Side-chain swaps in a nanobody against a HeH/LEM domain-containing protein

Target, a HeH/LEM domain-containing protein or one domain of it: MLIKNIKPAVVVLNGMTVLAPMQEAEVADNDAGVLSLVESGHLEVLEQPKSEPPKQEDVTKMTVEQLRQYLTEKGVEFASDAKKENLLALAGAQ

Starting nanobody, numbered sequentially along the chain: QVQLQESGGGLVQAGGSLRLSCAASGRTDGIDAMGWFRQAPGKEREFVATVIKSIDRYVYADFVKGRFTLSRDNAKNMVYLQMNSLKPEDTAVYYCGAAEPTRYYNNYVYEYYWGQGTQVTVSS

Here is the predicted structure of the unmutated complex.
């Protein structure tokens, strides 16, 4: 998802990414730390993910497309031709 | 009980240079970020530059484009903004800011508090 820093503050994400006021960044869709900053009003979501990921306990009900988006949001790499069973194994390790 | 004192503002011709200074005093042991914002008449306060001491990172707004350089003296709790190639659109009150980190999971937010500001006026 695309997020923007809307406060007169600086945000340091995961000790690496420094986001100055009015700057934008692409981040994982389900990063709990980023989502907490969205909820607290420090960050604003400008561009939602292509599809909403299911709740984590529902990974076995996901389609291949949903699993790929879920893993991408978690920052988990996978082969472009990975099969559903491979994606499920990666998702379950989360 | 942190006081921020800006200095070094003034009137300068376009193309000229100024060096702003900011000293932090009082209870400074929690300060991890220091930097500069500016506000022109009728506009919102705008980020210019900051340093995050703990990770040794300097961040600049896009409009700076290498014209301004932030530096620091940790022993004196000071930051300096060297402003070169000044343009009339740089005319503003420049505010020194300082911030302590607030932790949110693996993230840190630096909410700035400000000095009284120093006027910079760039004439054509």
């Amino acid at each position: 998802m695309l997020i923007k820093n809307i406060k007169p503050a600086v945000v340091v994400l995961n000790g690496m990414t420094v986001l100055a006021p009015m700057q934008e960044a692409e981040v994982a869709d389900n990063d709990a730390g980023v989502l907490s900053l969205v909820e607290s009003g420090h960050l604003e979501v400008l561009e939602q993910p292509k599809s909403e990921p299911p709740k984590q306990e529902d990974v076995t009900k996901m389609t291949v497309e949903q699993l790929r988006q879920y893993l991408t949001e978690k920052g988990v790499e996978f082969a472009s031709d990975a099969k559903k069973e491979n994606l499920l194994a990666l998702a379950g390790a989360q | 009980q942190v006081q921020l004192q800006e200095s070094g503002g003034g009137l300068v011709q376009a193309g000229g240079s100024l060096r702003l200074s900011c000293a932090a005093s009082g209870r400074t042991d929690g300060i991890d970020a220091m930097g500069w914002f500016r506000q022109a008449p009728g506009k919102e306060r705008e980020f210019v530059a900051t340093v995050i001491k703990s990770i040794d990172r300097y961040v600049y707004a896009d409009f700076v484009k290498g014209r301004f350089t932030l530096s620091r003296d940790n022993a004196k709790n000071m930051v300096y903004l060297q402003m070169n190639s000044l343009k009339p659109e740089d005319t503003a009150v420049y505010y020194c800011g300082a911030a302590e980190p607030t932790r949110y999971y693996n993230n840190y937010v630096y909410e700035y508090y400000w000095g009284q500001g120093t006027q910079v006026t760039v004439s054509s």

Nothing here is measured in a lab: every structure and every outcome is a computed prediction.

1. Problem: Do Y105F and Y110I together give the nanobody better affinity than the starting design? Solution: No, predicted affinity is far poorer. Both positions lie in CDR3, where Y105 rests on target A32, G33 and S36, while Y110 covers target V10 and V12 and shares a backbone hydrogen bond with V10. The candidate has no reliable pose, and either swap could be responsible.

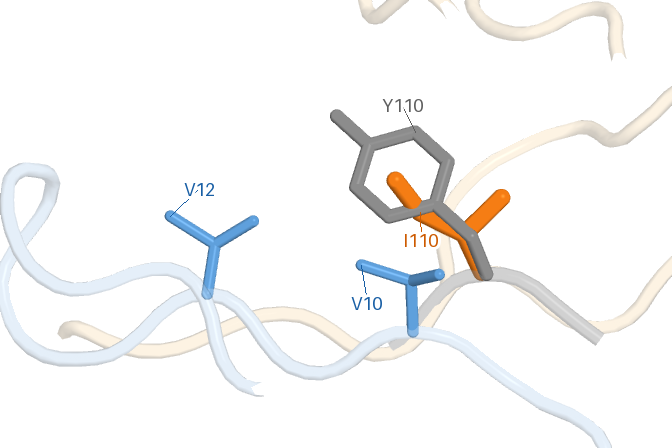
Y110I beside target V10 and V12, with the old side chain gray, the new one orange and target residues blue. In every panel, a dashed line is a polar contact in that particular model; a bond that most other predictions lack is treated as absent in the text.

2. Problem: Is binding preserved with Y104F? Solution: Yes, predicted binding is essentially preserved. Either ring at this CDR3 position lies against target L37 and H42, suggesting that the hydroxyl adds little. The starting sequence remains the working design.

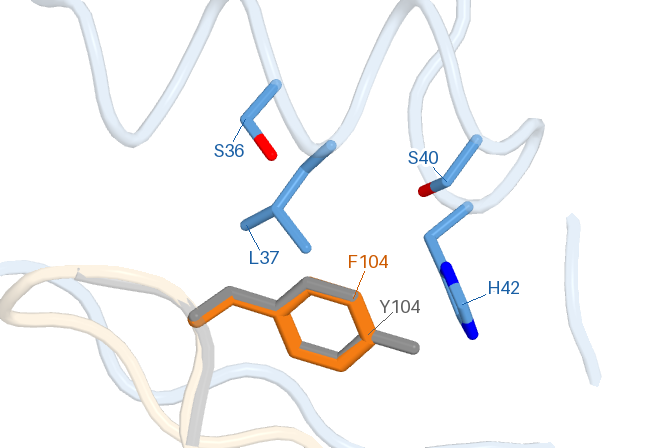
Y104F with target S36, L37, S40 and H42.

3. Problem: Does Y110T make a better or a worse binder? Solution: A much worse one in the prediction, with no dependable placement on the target. Threonine could in principle keep the backbone bond to target V10, so the likelier problem is losing the broad ring that covers V10 and V12.

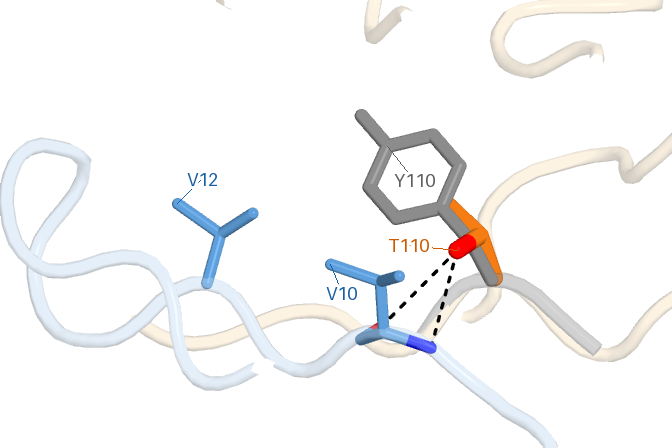
Y110T next to target V10 and V12.

4. Problem: How does Y104N with Y110I look for binding? Solution: Very poor; modelled binding deteriorates sharply, and the pose becomes uncertain. The swaps remove one ring from target L37 and H42 and another from V10 and V12. Less hydrophobic cover is a plausible cause, though their effects cannot be separated.

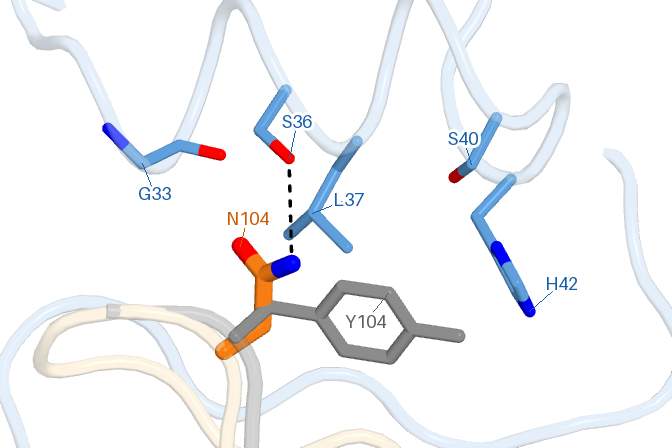
Y104N among target G33, S36, L37, S40 and H42.

5. Problem: Does the candidate with N107E and Y108H lose or gain affinity? Solution: Neither, by prediction. In CDR3, N107 touches target L13 and L37 and hydrogen-bonds to the backbone of N14 and G33. Glutamate keeps all but the G33 bond, still touching that residue, and brings a like charge near target D31. H108 retains the backbone bond to target V12, while binder Y104 loses touch with H42. Neither swap is kept.

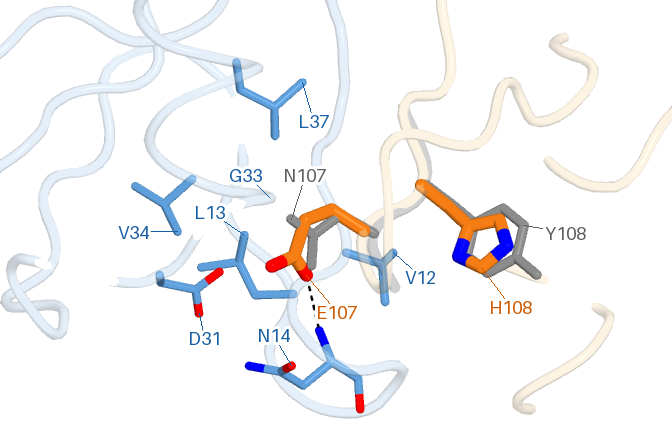
N107E and Y108H with target V12, L13, N14, D31, G33, V34 and L37.

6. Problem: Does Y110W give better affinity than the working design? Solution: Yes, predicted affinity is better. Tryptophan keeps the backbone bond to target V10 and the contact with V12, while binder I52 takes over the packing against V10. Binder V109 moves from target H42 to V11, and binder E111 reaches A9. In CDR2, I55 leaves target V12 and R57 loses its bond to the M16 backbone. The larger ring seems to settle the loops more favorably on this valine-rich strand, and W110 joins the working design.

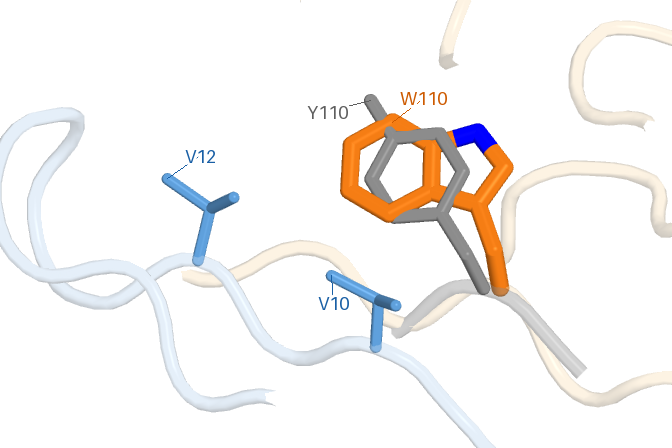
Y110W alongside target V10 and V12.

7. Problem: Is binding preserved with Y105M and Y112S? Solution: No, it is predicted to fall steeply. Y105 lies on the target helix at A32, G33 and S36, and CDR3's Y112 touches target A9 and forms a backbone bond with P8. With both rings gone, no credible pose emerges, and it is unclear which loss matters more.

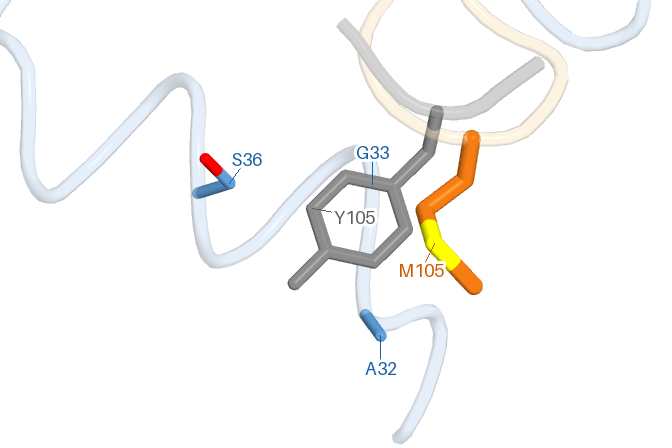
Y105M near target A32, G33 and S36.

8. Problem: Do Y105F and E111I make a better or a worse binder? Solution: A far worse one, as modelled, with no trustworthy pose. CDR3's E111 touches target A9 and hydrogen-bonds to H42, a bond that isoleucine's side chain cannot make. That may explain the drop, but Y105 also loses its hydroxyl beside the target helix.

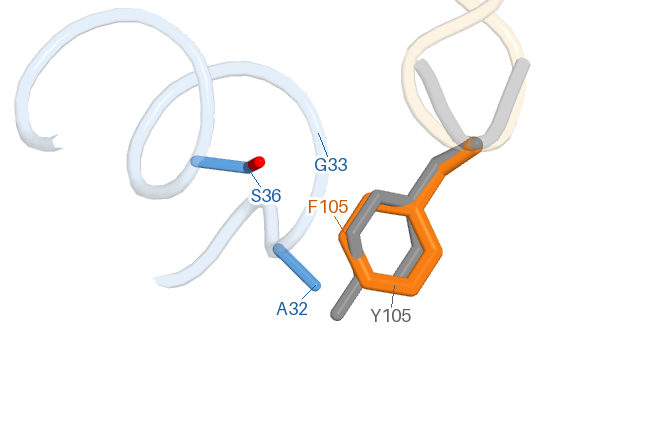
Y105F near target A32, G33 and S36.

9. Problem: How does Y112W look for binding? Solution: Very poor; predicted binding drops heavily. Tyrosine sits against target P8 and A9, whereas the tryptophan candidate cannot be placed with confidence. There may be too little room here for a double ring.

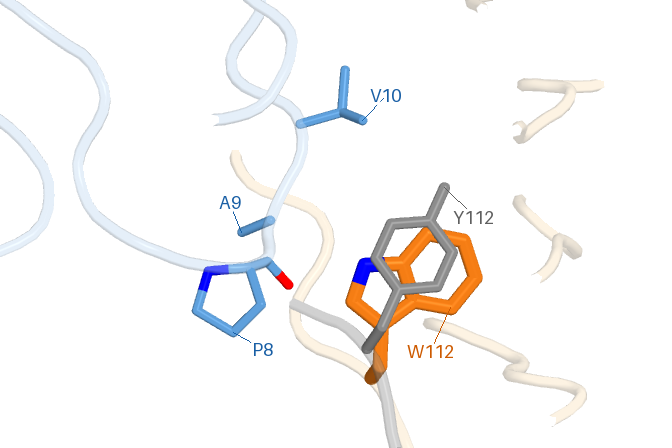
Y112W with target P8, A9 and V10.

10. Problem: Does the I52W candidate lose or gain affinity? Solution: It loses a great deal of predicted affinity. This CDR2 residue touches target V10 both before and after, so the contacts do not explain the result. Crowding near binder W110 is one possibility.

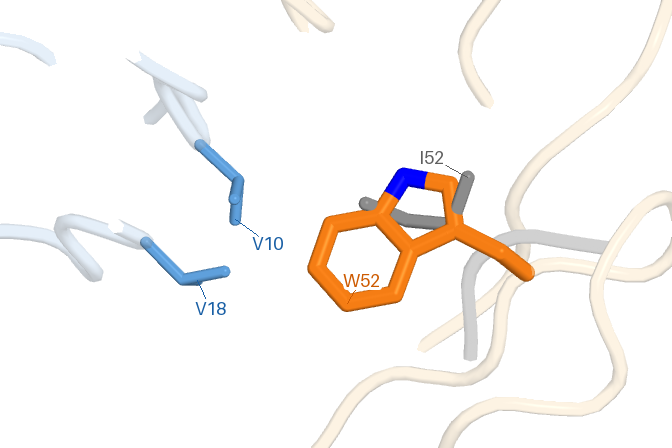
I52W with target V10 and V18.

11. Problem: Does Y104F give better affinity now that W110 is present? Solution: No, computed affinity is about equal. Phenylalanine again matches tyrosine's contacts with target L37 and H42, so the hydroxyl looks dispensable in both backgrounds. The working design keeps Y104.

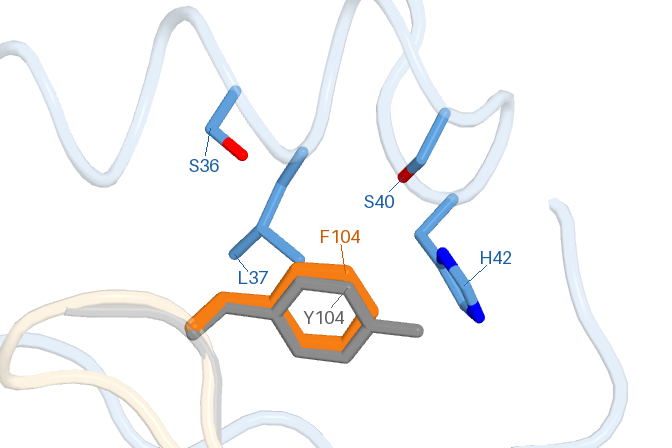
Y104F beside target S36, L37, S40 and H42.

12. Problem: Is binding preserved with N107S and V109Q? Solution: No, modelled binding is greatly reduced, and the pose is unreliable. Serine may be too short to reach the target N14 and G33 backbone as asparagine does. Glutamine, meanwhile, puts a polar group where CDR3's V109 meets hydrophobic target V11. Either change could be costly.

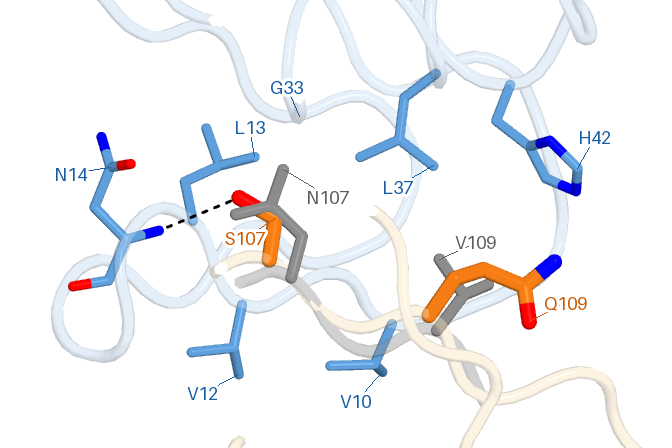
N107S and V109Q among target V10, V12, L13, N14, G33, L37 and H42.

13. Problem: Does Y112F make a better or a worse binder? Solution: A better one, according to the prediction. The backbone bond to target P8 and the contact with A9 are unchanged, so they offer no explanation. Perhaps this nonpolar spot prefers a single ring with no hydroxyl to bury. F112 enters the working design.

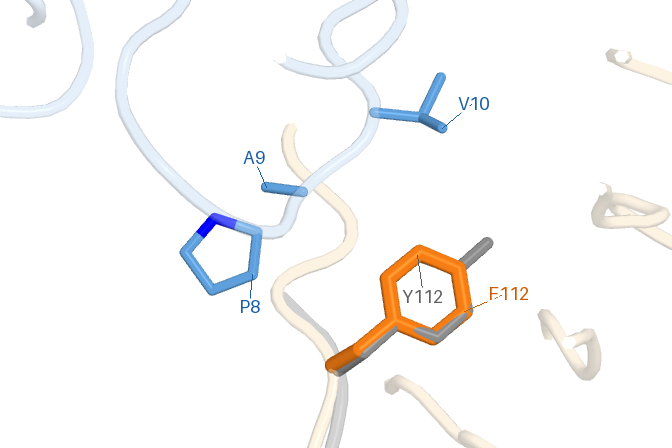
Y112F with target P8, A9 and V10.

14. Problem: How does Y108I with F112Q look for binding? Solution: Very poor; expected binding collapses, and no convincing pose remains. Y108 bonds to target V12 through its backbone, while F112 sets a ring against target A9. Polar glutamine seems an awkward substitute for that ring, but the isoleucine may contribute too.

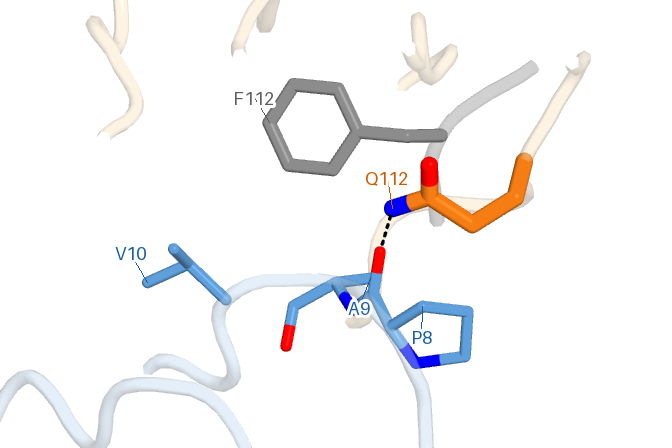
F112Q beside target P8, A9 and V10.

15. Problem: Does the candidate with Y104W and N107H lose or gain affinity? Solution: It gains predicted affinity. W104 keeps target L37 and H42 and extends along the helix to S36 and S40, as binder Y105 gives up S36. H107 still touches target L13 and L37 and bonds to the N14 backbone. It loses the G33 bond, but nestles against N14, G33 and V34 and hydrogen-bonds to D31. Broader cover and a partner for that acid could both help, and the two swaps are carried forward together.

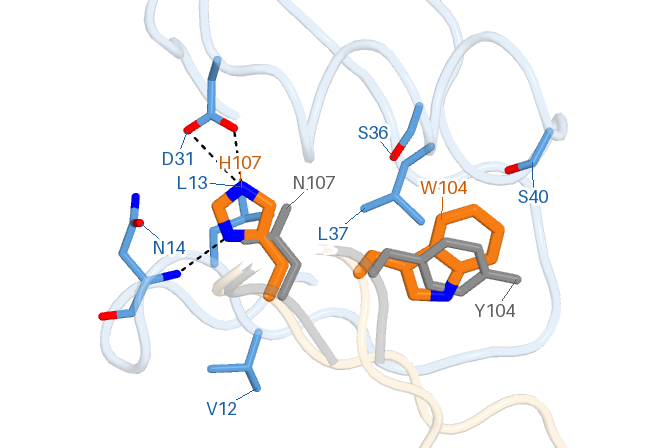
N107H and Y104W with target V12, L13, N14, D31, S36, L37 and S40.

16. Problem: Does Y108D give better affinity than the working design? Solution: No, predicted affinity is about the same. Aspartate keeps the backbone bond to target V12, as histidine does in candidate 5, suggesting that this position works mainly through its main chain. Y108 stays.

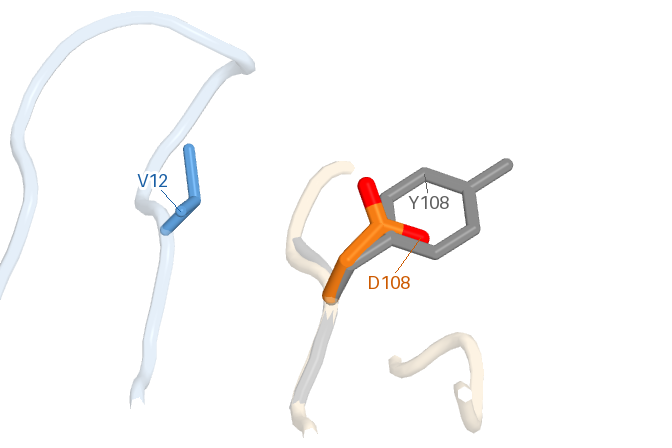
Y108D next to target V12.

17. Problem: Is binding preserved with R57I and W110E? Solution: No, computed binding is much reduced. I57 touches target V18 just as arginine does. E110 keeps the backbone bond to target V10 but loses V12, which binder Y108 picks up. Binder I52 gains target V18 and Y105 regains S36, while binder H107, V109 and E111 lose target L37, V11 and A9, respectively. A charge replacing the ring over the valines is the likelier cause, though it is not tested alone.

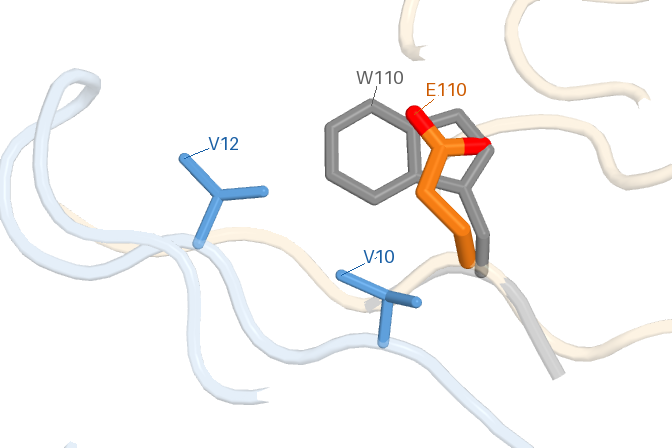
W110E beside target V10 and V12.

18. Problem: Does V109I make a better or a worse binder? Solution: A worse one, in the model. Valine touches target V11 and L37, while isoleucine keeps V11 but trades L37 for A9 and H42. The extra carbon may spoil a snug fit between strand and helix, so V109 stays.

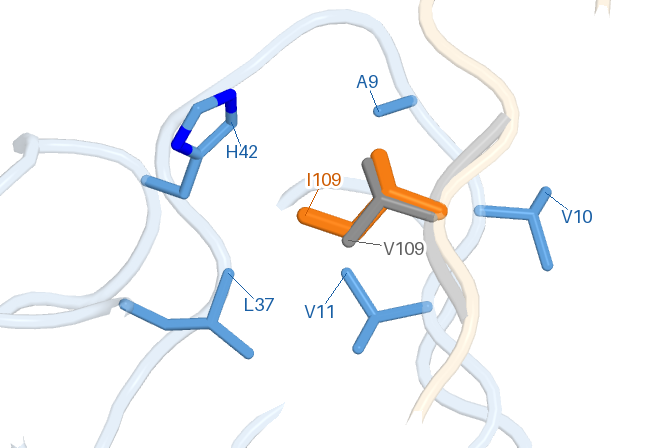
V109I among target A9, V10, V11, L37 and H42.

The best design overall is candidate 15, which carries Y104W, N107H, Y110W and Y112F. It is predicted to bind far better than the start, with a confidently modelled interface.

Final sequence: QVQLQESGGGLVQAGGSLRLSCAASGRTDGIDAMGWFRQAPGKEREFVATVIKSIDRYVYADFVKGRFTLSRDNAKNMVYLQMNSLKPEDTAVYYCGAAEPTRWYNHYVWEFYWGQGTQVTVSS

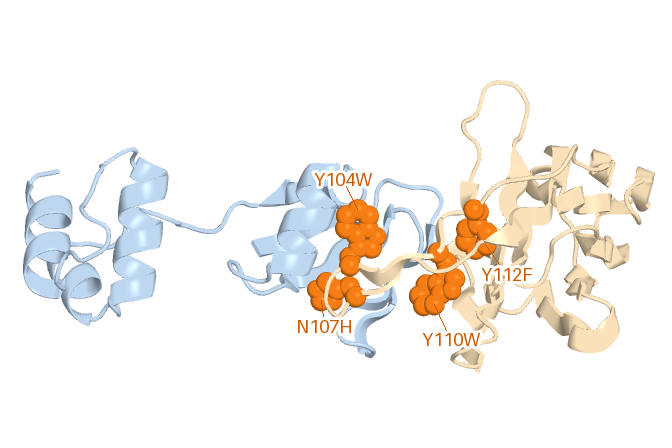
The final complex, with the target pale blue, the binder pale orange and the side chains that differ from the start as orange spheres.

So what does this target want? The predictions favor a CDR3 that runs along its exposed strand, with binder positions 106, 108, 110 and 112 making backbone bonds to target N14, V12, V10 and P8. Around it, framework F37, F47 and W114 cover the patch formed by target P8, A20 and P21, and CDR2's I52, R57 and V59 meet target V10 and V18.

The favored binder side chains are a large aromatic at 110, ideally tryptophan, phenylalanine at 112 and a compact valine at 109. On the helix side, the predictions favor tryptophan at 104 together with histidine at 107, which reaches target D31. Position 108 tolerates histidine or aspartate. Y105 and E111, the partner of target H42, are safest left alone, although they are changed only in paired swaps.

The predictions argue against small or charged residues at 110, tryptophan at 52 or 112, and isoleucine at 109. Extra bulk appears to pay only where the target has room for it.